A nanobody against a Flavobacteriaceae DUF1130 protein

The target is a DUF1130-containing protein from Flavobacteriaceae, possibly a single domain of it. Its site spans helices and strands, with exposed hydrophobic side chains among acidic residues and lysines.

Target sequence: MHPEIFTIGYGNQRIEDIIFKLKRFGVTLLVDVRTTPFSRFNPNFRKVKLELHLMNNDIKYLFLGNELGGRPNDVSCYTDNVVDYDKVIRTEIFQEGINAVKELSTDFNIVLLCAELNPNSCHRKAMIGDYLELMGYRVKHILKDGTILNELF

Starting nanobody: QVQLVESGGGLVQAGGSLRLSCAASGRTLSTLGYGWFRQAPGKEREFVAAIYRSGSDTYYADSVKGRFTISRDNAKNTVYLQMNSLKPEDTAVYYCAAGVTRSGLSQQSVYVYWGQGTQVTVSS

A model of the two together, with the target as the first chain:
């Protein structure tokens, strides 16, 4: 049985709310999967500030936006200028990112972070999470209310 | 868990040489790249050199290019930093780090495993 992997989207939540949920689920490594780790309306989620908040709470930070971001630089990943997840998952760089997450999940309790609140509208589920589930991982999407998508306790 | 232990630091006169070692122990990771970083007193930690898992791709900071050489011995699970023509400004604590992808090896945020550091002091 493979380890569990969490995901979370911060939306308009405060950094304290996110950290509380991460600690409640025993998260020890946050993997940032945003192509651009920036937030206009939520400065505490900009890469440098986020990394500092996590360090102060004994959570490690890893940036994998180059590998697992929803807007890859490789133009071959697009169909008619729209990202095509079927093309992205076939790339060497995506596979390197997935392999990193798989290997790190042995040492850390991992959360994948992006900005969108709803996992159903984010690459963290549609591209990364759904792929990991095909590979036998249990992926748990943490919602704003602290519950897991499609779980009843 | 992966553990990294640096050795080989010490006091050396300017113009001299040192060879740092970083022994990796614990679970073998198939995706490791290695980096050396350093932090001088009162300064932020900075990139020195990196080597990808295969040992063929190496990267160096401009300040050490031509003087420092990173290498690895996969049989010993060890990474080396050969430091030649040392200068007083090379004085720092040197950290070994291991990353899980080859992209962005000069960036600290792609490295998850870090050693405790070894002091290098270059006297004039």
């Amino acid at each position: 049985m493979h380890p569990e992997i969490f995901t979370i989207g911060y939306g308009n939540q405060r950094i304290e709310d996110i950290i509380f949920k991460l600690k409640r689920f025993g998260v020890t490594l946050l993997v940032d999967v945003r192509t651009t780790p920036f937030s206009r309306f939520n400065p505490n989620f900009r890469k440098v500030k986020l990394e500092l908040h996590l360090m102060n709470n004994d959570i490690k930070y890893l940036f994998l936006g180059n590998e697992l971001g929803g807007r890859p630089n490789d133009v071959s990943c697009y169909t008619d200028n729209v990202v095509d997840y079927d093309k992205v998952i076939r790339t060497e760089i995506f596979q390197e990112g997935i392999n990193a997450v798989k290997e790190l999940s042995t040492d850390f309790n991992i959360v994948l972070l992006c900005a969108e609140l709803n996992p159903n509208s984010c690459h963290r589920k549609a591209m990364i999470g759904d792929y990991l589930e095909l590979m036998g991982y249990r992926v748990k999407h943490i919602l704003k209310d602290g519950t897991i998508l499609n779980e009843l306790f | 868990q992966v553990q990294l232990v640096e050795s080989g630091g010490g006091l050396v006169q300017a113009g001299g040489s040192l060879r740092l070692s970083c022994a990796a122990s614990g679970r073998t990771l198939s995706t490791l790249g290695y980096g050396w970083f350093r932090q001088a007193p009162g300064k932020e930690r900075e990139f020195v050199a990196a080597i990808y898992r295969s040992g063929s791709d190496t990267y160096y900071a401009d300040s050490v290019k031509g003087r420092f050489t990173i290498s690895r011995d996969n049989a010993k699970n060890t990474v080396y930093l050969q430091m030649n023509s040392l200068k007083p400004e090379d004085t720092a604590v040197y950290y070994c780090a291991a990353g899980v992808t080859r992209s962005g090896l000069s960036q600290q945020s792609v490295y998850v495993y870090w050693g405790q550091g070894t002091q290098v002091t270059v006297s004039s």

Numbering is sequential along each chain, not by an antibody scheme. All complexes here are modelled, and the outcomes are predictions drawn from them, not measurements.

Initially, the binder's CDR3 rests on target Leu62, Ala100, Leu104 and Phe108 and reaches Lys47 and Glu96, while CDR1 meets target Glu103 and Asp107. Each step is compared with the parent, the best design so far.

The first step changes arginine 27 to tyrosine in CDR1, with arginine 102 to leucine and valine 110 to tyrosine in CDR3. Due to these changes, the predicted interaction is severely undermined. No reliable pose emerges. The arginines form salt bridges to target Asp107 and Glu96 in the parent, so lost charge is a plausible cause.

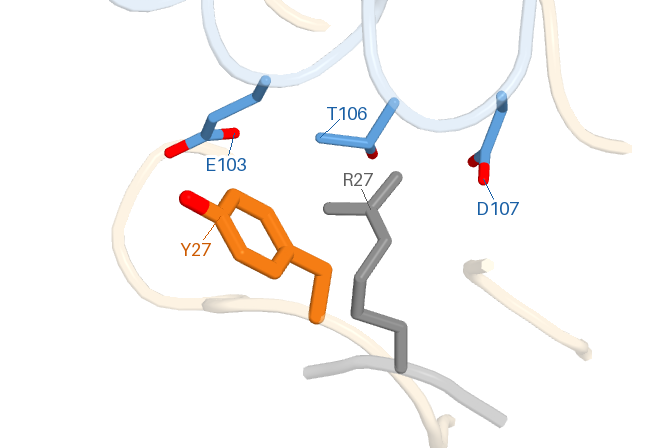
Arginine 27 to tyrosine near target Glu103, Thr106 and Asp107, with the old side chain gray, the new orange and target residues blue. Dashes in these pictures mark polar contacts in a single prediction; the description keeps to bonds found in a majority of the models.

With the parent as the baseline, changing tyrosine 52 to valine in CDR2 and serine 103 to leucine in CDR3 raises predicted affinity. The serine only grazes target Asn66 and Glu67, whereas leucine packs against both and Ile93. Valine gives up a faint contact with target Glu96. The added packing may explain the gain, though neither change is tested alone. Both carry forward.

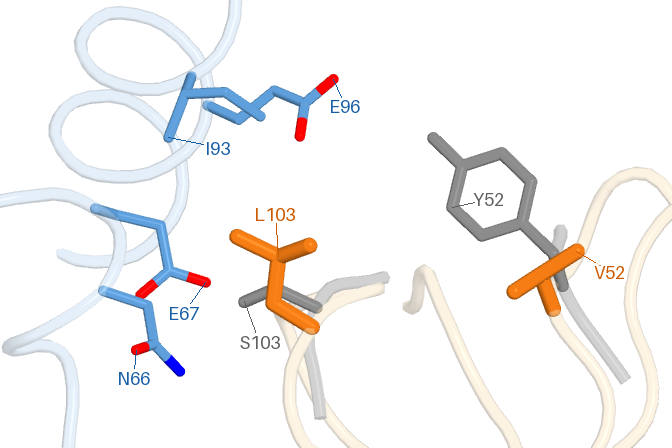
Serine 103 to leucine and tyrosine 52 to valine, with target Asn66, Glu67, Ile93 and Glu96.

Changing valine 100 to leucine in CDR3 is likely a major setback. Valine sits against target Ala100 and Leu104, and the variant cannot be placed with confidence. The longer side chain may not fit in this parent.

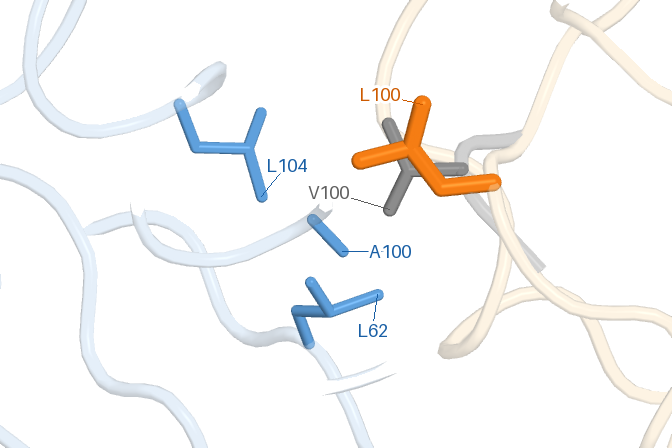
Valine 100 to leucine, overlaid on the parent's pose beside target Leu62, Ala100 and Leu104.

Due to changing tyrosine 111 to phenylalanine in CDR3, the modelled interaction is greatly weakened. The tyrosine only brushes target Leu62, yet without its hydroxyl the pose shifts and binder Val100 leaves target Ala100 and Leu104. Perhaps the tyrosine supports the loop's shape.

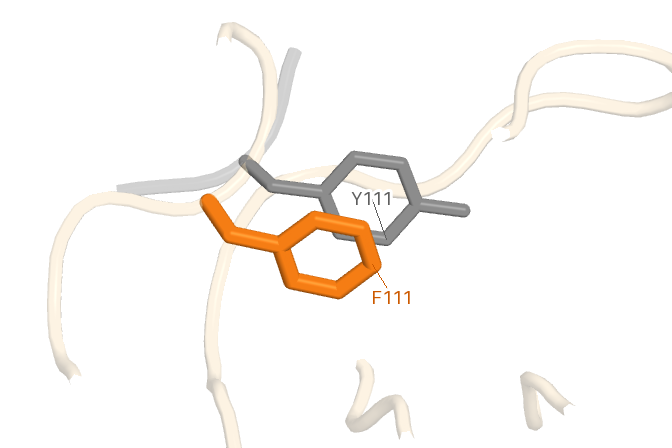
Tyrosine 111 to phenylalanine, with no target residue near enough to draw.

Against the parent, changing arginine 102 to tyrosine sharply lowers predicted affinity. Arginine lies against target Glu96 and pairs with its charge, which a neutral ring cannot do. The variant has no dependable pose.

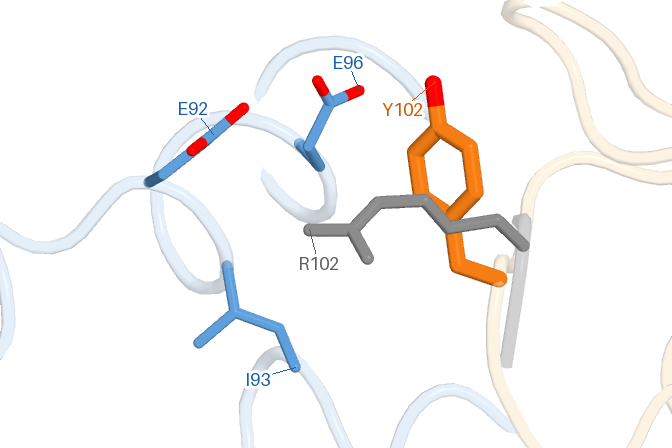
Arginine 102 to tyrosine, with target Glu92, Ile93 and Glu96.

Changing valine 100 to leucine together with glutamine 107 to aspartate, also in CDR3, is likely a large setback. The parent's glutamine hydrogen-bonds to target Lys47, but the variant's pose is too uncertain to compare. Since the leucine alone fares badly, this says little about aspartate.

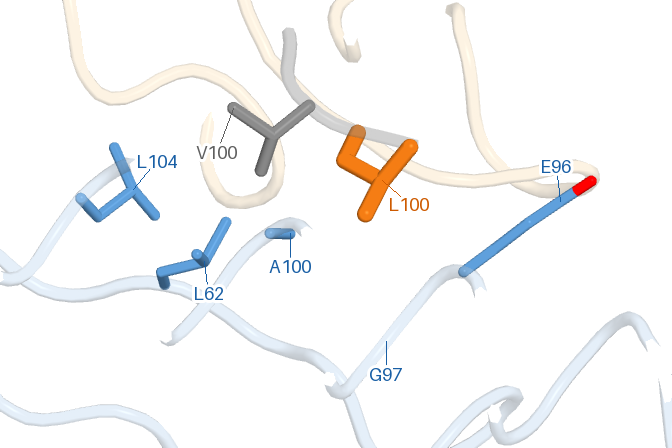
Valine 100 to leucine, with target Leu62, Ala100 and Leu104.

The next step changes leucine 32 to lysine in CDR1, with valine 100 to leucine and valine 112 to isoleucine in CDR3. Due to these changes, the predicted interaction is reinforced. Binder Ile112 packs against target Leu29, Leu104 and Phe108, where valine makes only glancing contacts. Binder Leu100 covers target Ala100 and Leu104 and extends to Glu103. The lysine has no lasting target contact. Elsewhere, binder Arg102 gains a salt bridge to target Glu92, and binder Tyr113 loses its hydrogen bond to target Asp107. Leucine at 100 apparently depends on one or both companion changes, and all three carry forward.

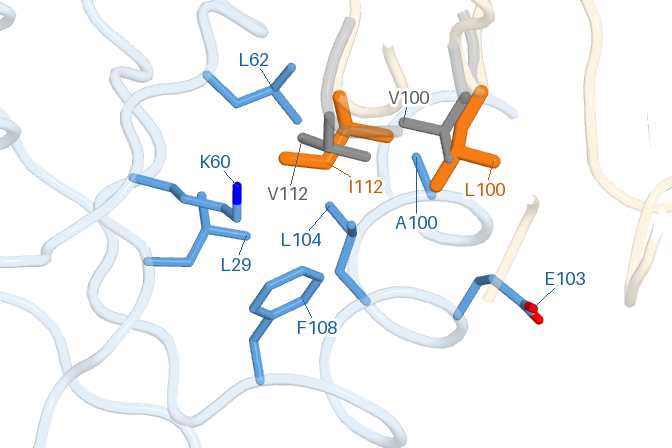
Valine 112 to isoleucine and valine 100 to leucine, with target Leu29, Ala100, Glu103, Leu104 and Phe108.

With this new parent as the baseline, changing glycine 104 to leucine in CDR3 greatly lowers expected affinity. Leucine adds packing against target Phe63 and Asn66, while binder Gln1 loses a hydrogen bond to target Asp107. These contacts hardly explain the drop; the loop may need glycine's backbone freedom.

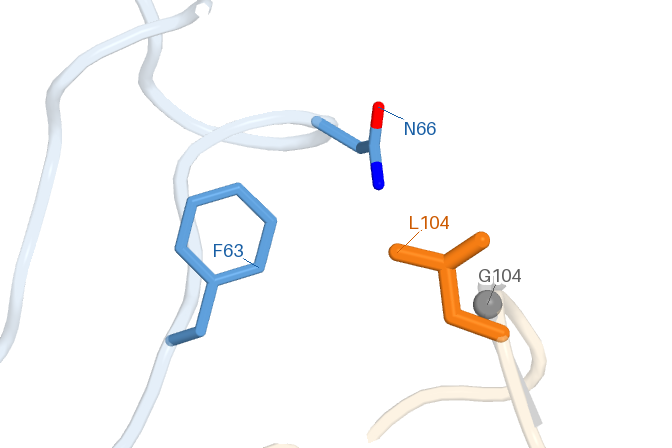
Glycine 104 to leucine, with target Phe63 and Asn66.

Changing tyrosine 111 to isoleucine is likely a severe setback. No convincing pose remains. The tyrosine's marginal contact with target Leu62 seems too small to account for this, again suggesting a structural role.

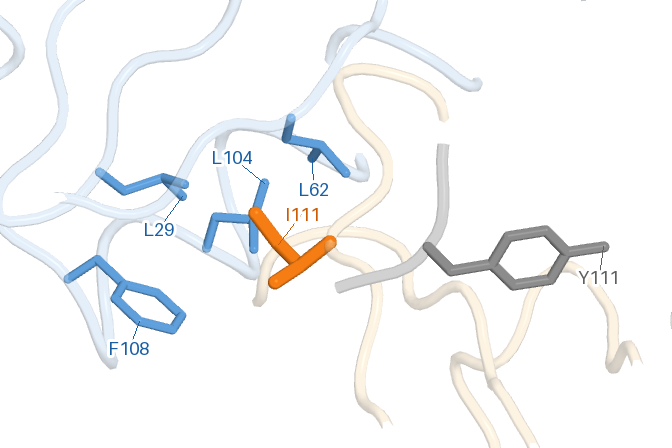
Tyrosine 111 to isoleucine, overlaid on the parent's pose beside target Leu29, Leu62, Leu104 and Phe108.

Due to changing arginine 27 to leucine and tyrosine 111 to leucine, the computed interaction is badly undermined. Binder position 27 loses salt bridges to target Glu103 and Asp107 and a hydrogen bond to Thr106. Binder Leu111 does pack against target Lys60 and Phe108, but in a different pose.

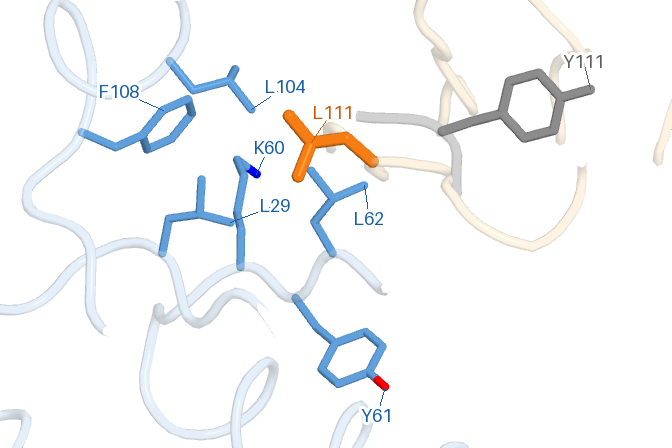
Tyrosine 111 to leucine, with target Lys60, Leu62 and Phe108.

Relative to the parent, changing arginine 27 to isoleucine and arginine 102 to tyrosine steeply lowers predicted affinity. Neither replacement holds a target contact. The salt bridges to target Glu92, Glu96, Glu103 and Asp107 disappear, suggesting that this acidic surface prefers positive partners.

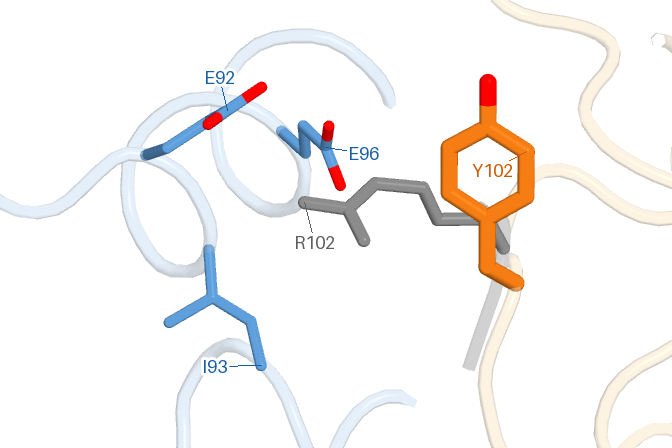
Arginine 102 to tyrosine, beside target Glu92, Ile93 and Glu96.

Changing serine 30 to arginine in CDR1 and leucine 100 to isoleucine is likely a setback. Isoleucine keeps leucine's packing partners, and the new arginine pairs with target Glu103. However, binder Arg27 loses its own bridge to that glutamate, and binder Arg102 loses its bridge to target Glu92. The added charge may merely displace an existing partner.

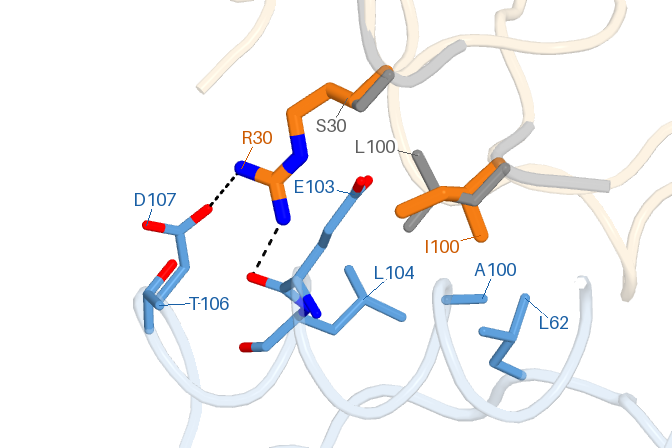
Leucine 100 to isoleucine and serine 30 to arginine, with target Ala100, Glu103 and Leu104.

Due to changing leucine 103 to tyrosine and tyrosine 111 to leucine, the predicted interaction is heavily undermined. The parent's Leu103 rests on target Asn66, Glu67 and Ile93, while the variant finds no trustworthy pose. Losing binder Tyr111 could be enough to explain this.

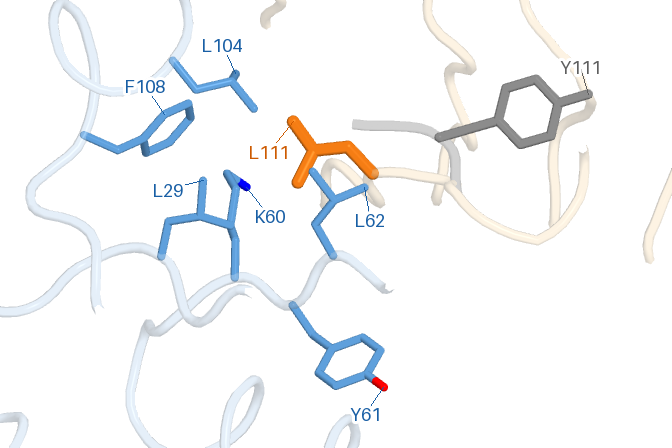
Tyrosine 111 to leucine, beside target Leu29, Lys60, Leu62 and Phe108.

With the parent as the baseline, changing glutamine 107 to aspartate raises predicted affinity. The hydrogen bond to target Lys47 becomes a salt bridge, which probably outweighs the packing lost between binder Leu103 and target Glu67. Tested alone and in this background, the aspartate carries forward.

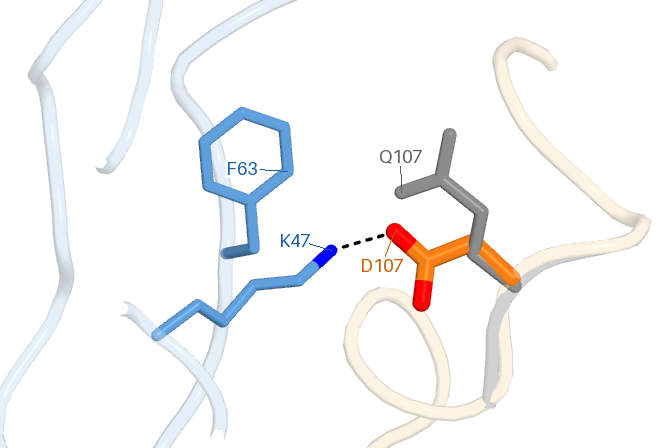
Glutamine 107 to aspartate, with target Lys47 and Phe63.

Changing serine 56 to glycine in CDR2 and valine 110 to threonine is likely a wash. Binder position 56 has no stable target contact either way, and position 110 still only skims target Leu62 and Phe63. The parent stays.

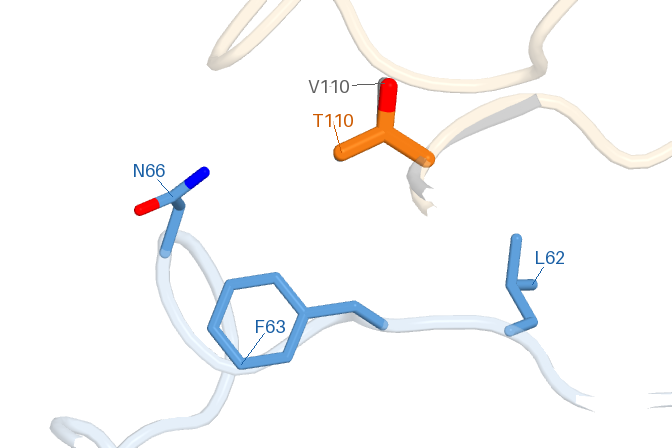
Valine 110 to threonine, with target Leu62, Phe63 and Asn66.

The best design overall carries Lys32, Val52, Leu100, Leu103, Asp107 and Ile112. Its interface is confidently modelled, and it is predicted to bind far better than the start.

Final nanobody: QVQLVESGGGLVQAGGSLRLSCAASGRTLSTKGYGWFRQAPGKEREFVAAIVRSGSDTYYADSVKGRFTISRDNAKNTVYLQMNSLKPEDTAVYYCAAGLTRLGLSDQSVYIYWGQGTQVTVSS

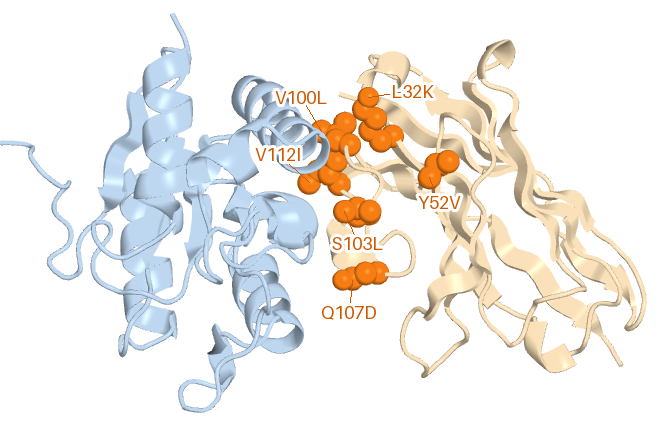
The final complex, with the target pale blue, the binder pale orange and side chains that differ from the start as orange spheres.

The predictions favor a CDR3 that combines aliphatic packing with matched charges. Binder Leu100 and Ile112, introduced together with Lys32, cover the target patch around Leu62, Ala100 and Leu104, while binder Leu103 reaches target Asn66 and Ile93. Arginine suits binder position 102, facing target Glu92 and Glu96, and aspartate suits 107, facing target Lys47. The small polar binder residues Ser30, Thr101 and Ser109 hydrogen-bond to target Glu103, Glu67 and Lys47, respectively.

The predictions also favor keeping binder Gly104 and Tyr111 despite their slight contacts, and probably Arg27, though it is never changed alone and is not among the final design's main contacts. They argue against trading salt-bridging arginines for hydrophobic or aromatic side chains, and against adding bulk simply to touch more of the target.